Designing a minibinder against bacterial shikimate kinase

The target is shikimate kinase: MERSIALTGFMTAGKSSIGPQLAMRLGLAFTDLDEMLVQDEAASIGELFERYGEAGFRERESGLLRAVLDGPVCVLSTGGGIIHSEDNRRRLARASTVVWLDLRFETVRVRLREAGGGTRPLIRQLGPEGLRDLHYRRRPLYASCADLRIDADRAAPGRLARHIAAHLQRDASL

The starting binder: LPIDRIRKFETDDGIRGFLDQDEDGNLRIYVLDGDKQEKFIIPAEEAKKLDEEEVEKLMEKILEVAKRRRQ

Predicted starting complex, target first:
């Protein structure tokens, strides 16, 4: 692979489950941007929002995105809000092959319930209707920088990773 | 398991468009101008009447309208 593979998608899309398996199949390192933020700051995502506010968090997120994309080729899992800025969207599109892991909102709702719900600051602030609205507002943003969309509702992470890897290996333009 | 290639359109000053199709066959067209976005929906019955070239021309017209309204 000549370019990094970036996984995008709303929360619960499976970026951190699919990402490592995709990286293994492509022979690339795996990088999780949220985990890097947590490690770099020695603080949870929620703590970073509390310390710096949303704007401060997004600035740090964008800085780390730039550093990863300027670095060695990898499979990169991004946070659900990575597409908040036009600069991030343009960098993803130029510097990587972007795979959008698409979900119906109903699947998001079910997965959040199964995971114990409500732990992310955004979930606590928005409530169910706000979260639905955010999901739909973000779809065009994910689409704007994506090269590929896959319906992540339809299969387990391992099967999704296998299909994505096979597709990327067949299509040299990606 | 379908994987879709995303069709992208962009004006010379950075207004971007993309399209997809929903479960019912409706064609959805999105226009992004920085953080502003608009959505246009072509019902499935009308979308079926359009070939690929016609959709591309429609997208180009929509983006040019958006560009002119920015000014």
């Amino acid at each position: 692979m000549e370019r990094s593979i970036a996984l995008t998608g709303f929360m619960t899309a499976g970026k951190s489950s699919i990402g490592p398996q995709l990286a293994m199949r492509l022979g690339l390192a795996f990088t999780d941007l949220d985990e890097m933020l947590v490690q770099d700051e020695a603080a949870s995502i929620g703590e970073l929002f509390e310390r710096y506010g949303e704007a401060g968090f997004r600035e740090r997120e964008s800085g780390l995105l730039r550093a990863v994309l300027d670095g060695p080729v990898c499979v990169l899992s991004t946070g659900g809000g990575i597409i908040h800025s036009e600069d991030n969207r343009r960098r993803l599109a130029r510097a990587s092959t972007v795979v959008w892991l698409d979900l119906r909102f109903e699947t998001v709702r079910v997965r959040l319930r199964e995971a114990g719900g409500g732990t992310r600051p955004l979930i606590r602030q928005l409530g169910p209707e706000g979260l639905r609205d955010l999901h739909y507002r973000r779809r065009p943003l994910y689409a704007s920088c994506a090269d590929l969309r896959i319906d992540a509702d339809r299969a387990a992470p391992g099967r999704l990773a296998r299909h994505i890897a096979a597709h990327l290996q067949r299509d040299a333009s990606l | 398991l379908p994987i879709d290639r995303i069709r992208k359109f962009e004006t010379d000053d950075g207004i971007r468009g993309f399209l997809d199709q929903d479960e019912d066959g409706n064609l959805r067209i999105y226009v992004l101008d920085g953080d502003k976005q608009e959505k246009f929906i072509i019902p499935a019955e009308e979308a079926k009447k359009l070939d690929e070239e016609e959709v591309e021309k429609l997208m180009e017209k929509i983006l040019e309208v958006a560009k002119r309204r920015r000014q």

Nothing here was measured: all structures and outcomes come from computer prediction.

1. What does Phe18→Glu + Asp20→Asn do in the binder's second strand? The pair scores below the starting design, which remains the template, the best design so far. Neither version has a reliable placement on the target, so contacts cannot explain the drop.

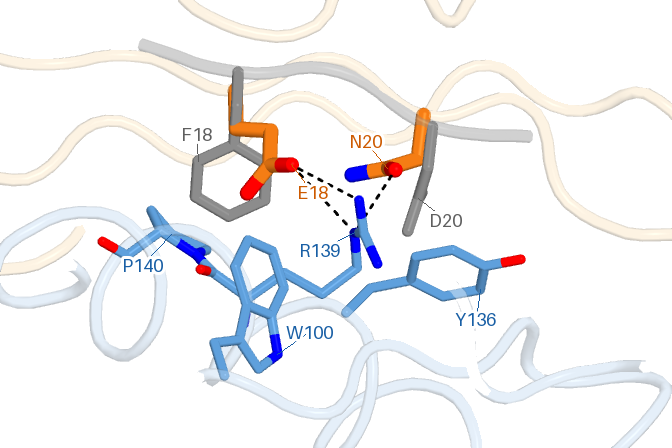
Phe18→Glu + Asp20→Asn near target Trp100, Tyr136, Arg139 and Pro140, with the old binder overlaid on the new pose, old side chains gray, new ones orange and target residues blue. Dashes in these pictures mark polar contacts in a single prediction; the text goes by what most predictions agree on, which may be fewer bonds.

2. How does Ile3→Leu + Tyr30→Gln fare? The calculation disfavors it. One replacement reshapes a nonpolar side chain in the binder's opening loop, and the other removes a ring from its third strand. With the pose still uncertain, neither can be singled out.

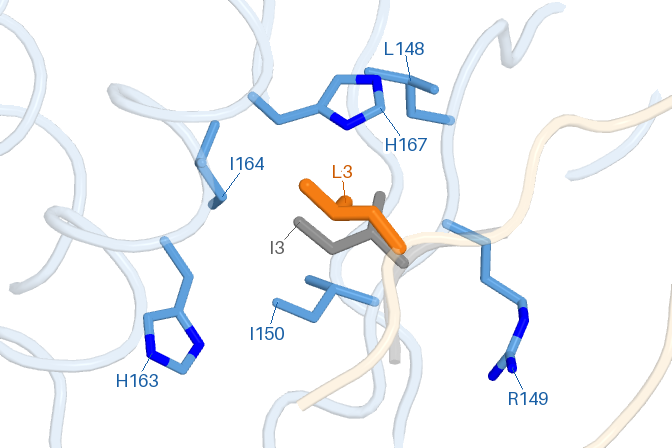
Ile3→Leu beside target Leu148, Ile150, His163 and His167.

3. What comes of Gly14→His + Arg16→Thr? The pair is predicted to be harmless but no help, and the template stays. Both positions lie in the binder's second strand, and neither has dependable contacts before or after.

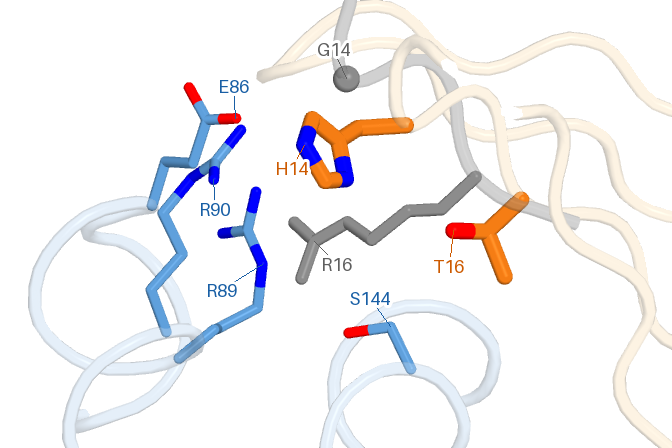
Gly14→His + Arg16→Thr near target Glu86, Arg89, Arg90 and Ser144.

4. And Arg16→Gln on its own? It is computed to be favorable and becomes the template. The binder now has a credible pose, with Gln16 just grazing target Arg90 and Ser144. Shedding a positive charge near an arginine may help, but threonine also shed it, alongside His14, without a gain, so charge alone is an incomplete explanation.

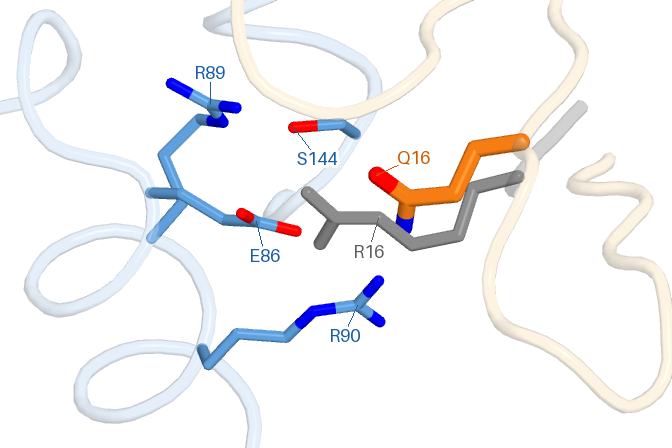
Arg16→Gln near target Glu86, Arg89, Arg90 and Ser144.

5. What follows from Pro2→Ala + Glu23→Val + Tyr30→Leu? The set scores far below the template and is dropped. In the binder's loops, Pro2 only brushed target Arg149, Ile150 and Asp151, and Glu23 brushed Arg104, while Tyr30 rested against target Pro140. Now the pose is unreliable. Losing the ring against proline is a plausible cause, though not an isolated one.

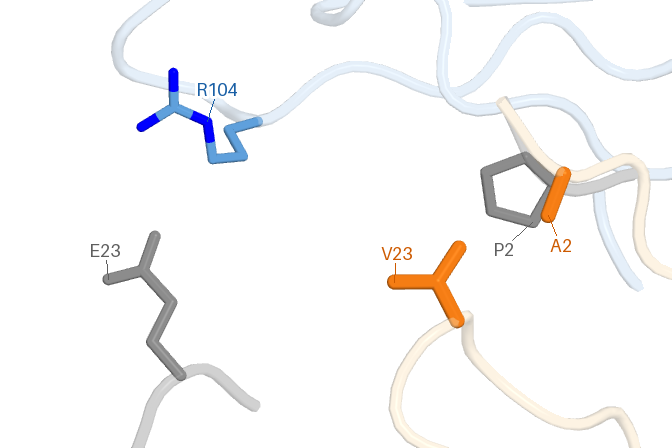
Pro2→Ala + Glu23→Val, with target Arg104.

6. What is the effect of Ile6→Val + Phe18→Ala? It is predicted to be helpful, and both replacements are kept. In the opening loop, Val6 retains isoleucine's backbone hydrogen bond with target Asp147 and its packing on Ala146, but gives up Trp100 and Arg149. Ala18 still touches target Ala143, though not Pro140.

Binder Lys8 gains a salt bridge with target Asp147, and binder Asp20 trades its bridge with target Arg139 for contact with Arg149. The smaller side chains may let the binder settle differently.

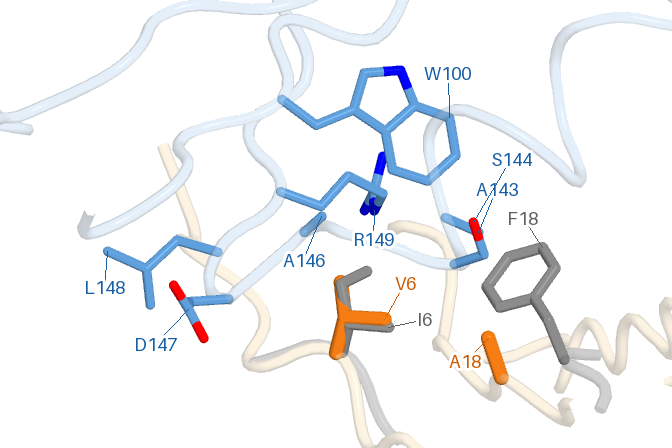
Ile6→Val + Phe18→Ala among target Trp100, Ala143, Ala146, Asp147 and Arg149.

7. Where does Ile3→Val + Asp20→Tyr lead? It scores far above the template and takes its place. Val3 stays on target Leu148, Ile150 and His167 but loses His163 and Ile164. Tyr20 gives up aspartate's salt bridge with target Arg149, instead packing against that residue and Trp100 and hydrogen bonding to Arg139. Binder Tyr30 also gains a bond to Arg139.

An aromatic ring with a polar tip suits a patch of tryptophan and arginines, so Tyr20 is the likelier contributor, although it is not tested alone.

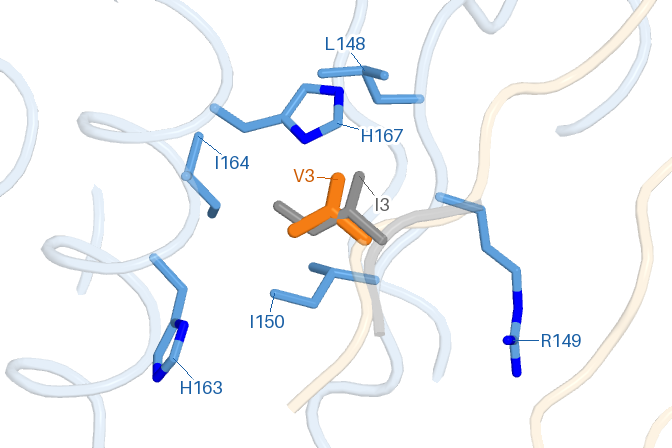
Ile3→Val beside target Leu148, Ile150, His163, Ile164 and His167.

8. What about Glu23→Tyr + Tyr30→Leu + Gln37→Met? The combination is computed to be strongly unfavorable and is discarded. Glu23 formed a salt bridge with target Arg149, Tyr30 hydrogen bonded to Arg139, and Gln37, in the binder's fourth strand, bonded to the backbone of target Arg137. The last two also packed on Pro140. No dependable pose remains, perhaps because leucine and methionine cannot supply those bonds and tyrosine lacks the charge.

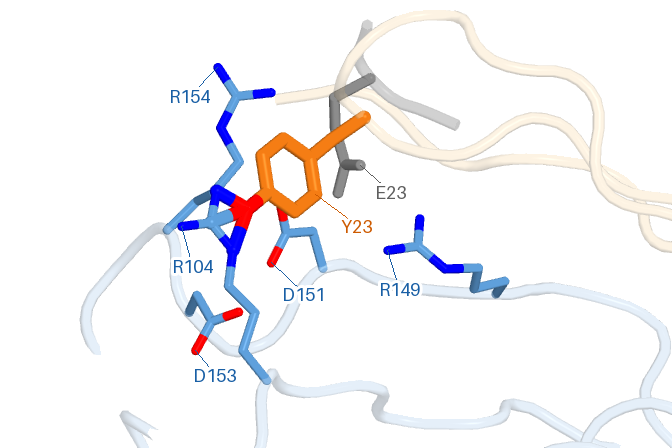
Glu23→Tyr near target Arg104, Arg149, Asp151 and Arg154.

9. How does the model respond to Val6→Tyr + Asp22→Gln? The pair is predicted to destabilize the complex greatly, so the template stands. Val6 lay against target Ala146 through Arg149, with a backbone bond to Asp147, whereas Asp22, in the second strand, had no lasting contact. The pose becomes uncertain, which suggests that tyrosine is too bulky where the backbones meet.

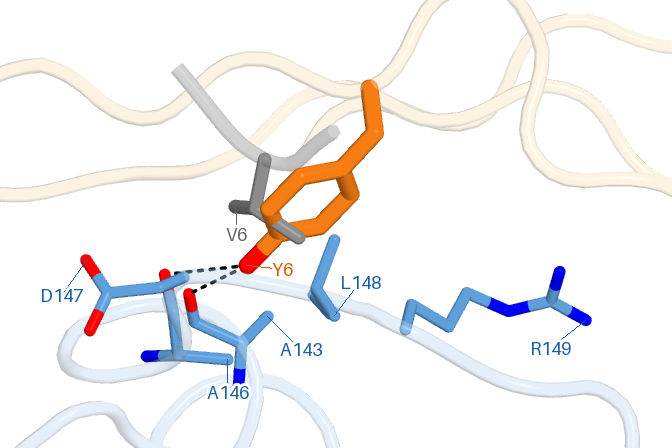
Val6→Tyr beside target Ala143, Ala146, Asp147, Leu148 and Arg149.

10. What happens with Pro2→Lys + Val3→Glu? It scores about level with the template and is not adopted. Lys2 loses proline's faint contacts, and Glu3 leaves target Leu148 and Ile150, only skimming His167. Binder Asp4 loses its salt bridge with target Arg149 but picks up Ile150 and hydrogen bonds to His163 and His167. This rearrangement may offset the lost packing.

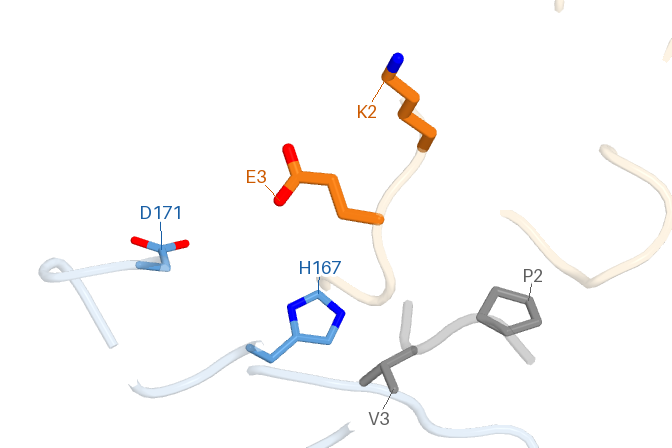
Pro2→Lys + Val3→Glu near target His167 and Asp171, with the old binder overlaid on the new pose.

11. What does Arg68→Lys do? It is computed to be neutral, leaving the template unchanged. This position in the binder's second helix keeps its positive charge, and neither side chain makes lasting contact with the target.

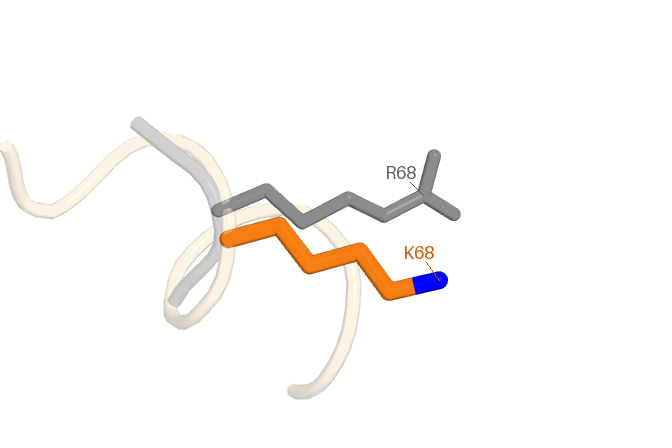
Arg68→Lys, with no target residue close enough to draw.

12. How does Asp4→Asn + Glu23→Asp + Val55→Lys compare? The calculation favors it, and all three replacements carry forward. Asn4 keeps the backbone bond with target Arg149 and exchanges a salt bridge for a hydrogen bond and packing there. Asp23 still bridges to Arg149 and adds target Arg154, though it remains near the like-charged Asp151. Lys55, in the second helix, has no steady target contact, and neither did valine. The gain plausibly arises around the two arginines, but no single replacement can be credited.

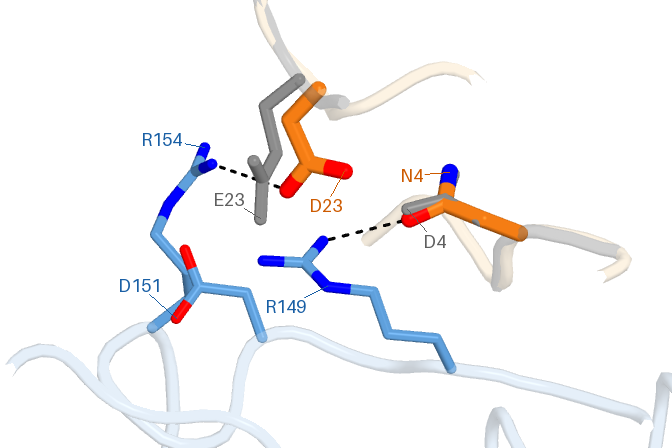
Asp4→Asn + Glu23→Asp beside target Arg149, Asp151 and Arg154.

13. What is the result of Lys8→Glu in the binder's first strand? The replacement is predicted to be harmful and is not kept. Glu8 preserves the hydrogen bond to the backbone of target Ala146, but lysine's salt bridge with Asp147 gives way to neighboring negative charges, the likely cause. Binder Arg5 also loses its bonds to target Asp171 and Ser173.

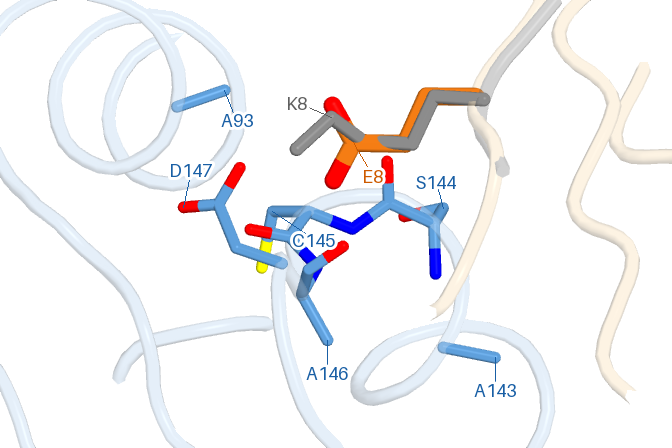
Lys8→Glu beside target Ser144, Cys145, Ala146 and Asp147.

14. What do Leu1→Tyr + Arg5→Phe bring to the opening loop? Together they score below the template, which stays. Tyr1 keeps target Arg154 and His163 and trades Leu160 for Ala155 and Arg159. Phe5 packs on target Leu148 but forfeits arginine's salt bridge with Asp171, hydrogen bond to Ser173 and contact with Leu174. The new packing apparently fails to repay those losses.

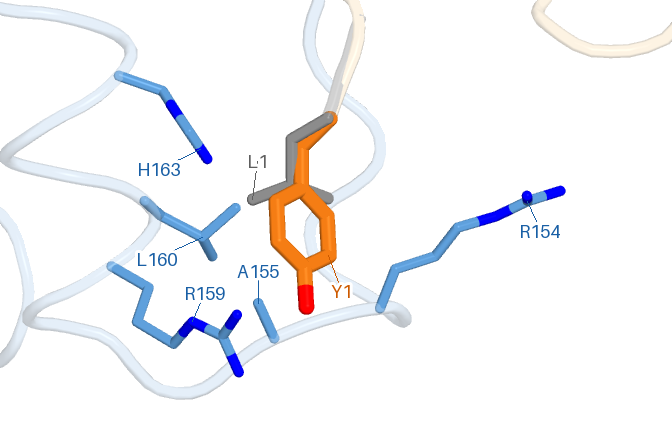
Leu1→Tyr among target Arg154, Ala155, Arg159, Leu160 and His163.

15. Where does Asn4→Pro + Glu10→Phe + Asp23→Gln land? The calculation disfavors the set. Pro4 keeps only the backbone bond with target Arg149. Phe10, in the first strand, packs on target Arg90 and Ala93 in place of a salt bridge with Arg90. Gln23 hydrogen bonds to Arg149 but loses both of aspartate's bridges. Binder Gln16 gains bonds to target Glu86 and Arg89, yet the missing charge pairs may matter more.

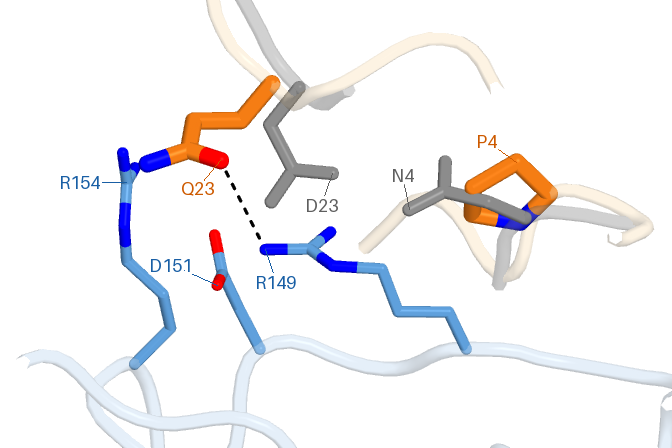
Asn4→Pro + Asp23→Gln beside target Arg149, Asp151 and Arg154.

The best design comes from trial 12. It scores far above the start and has a confidently predicted interface: LPVNRVRKFETDDGIQGALYQDDDGNLRIYVLDGDKQEKFIIPAEEAKKLDEEEKEKLMEKILEVAKRRRQ

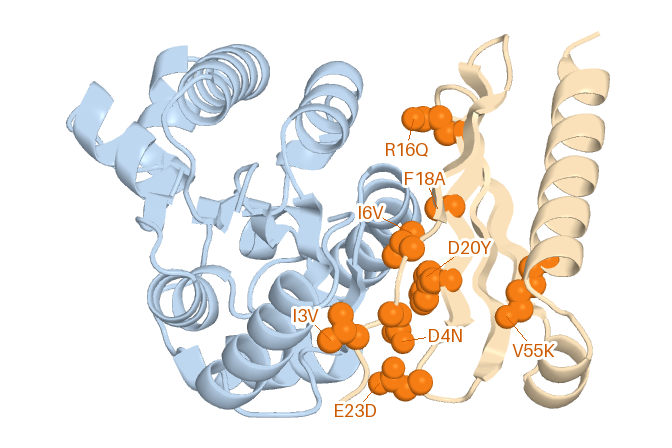
The final complex, with the target pale blue, the binder pale orange and side chains that differ from the start as orange spheres.

The predictions favor a binder whose opening loop pairs its backbone with target Asp147 and Arg149, using a compact side chain at position 6 and a polar one at 4. Binder Leu1 and Val3 cover the patch around target Leu148, Ile150, Leu160 and His163, though position 3 shows some tolerance. Small Ala18 meets target Ala143, Tyr20 lies against Trp100 and Arg149, and both Tyr20 and Tyr30 bond to target Arg139. Binder Tyr30, Leu32, Gln37 and Lys39 surround target Pro140, and glutamine is preferred to arginine at binder position 16.

The favored charges are complementary: binder Lys8 and Arg5 face target Asp147 and Asp171, while binder Glu10 faces target Arg90 and Asp23 faces Arg149 and Arg154. The predictions argue directly against an acid at position 8. Less directly, because these changes came in groups, they argue against bulk at 6, losing Tyr30, and removing the charges at 5, 10 and 23.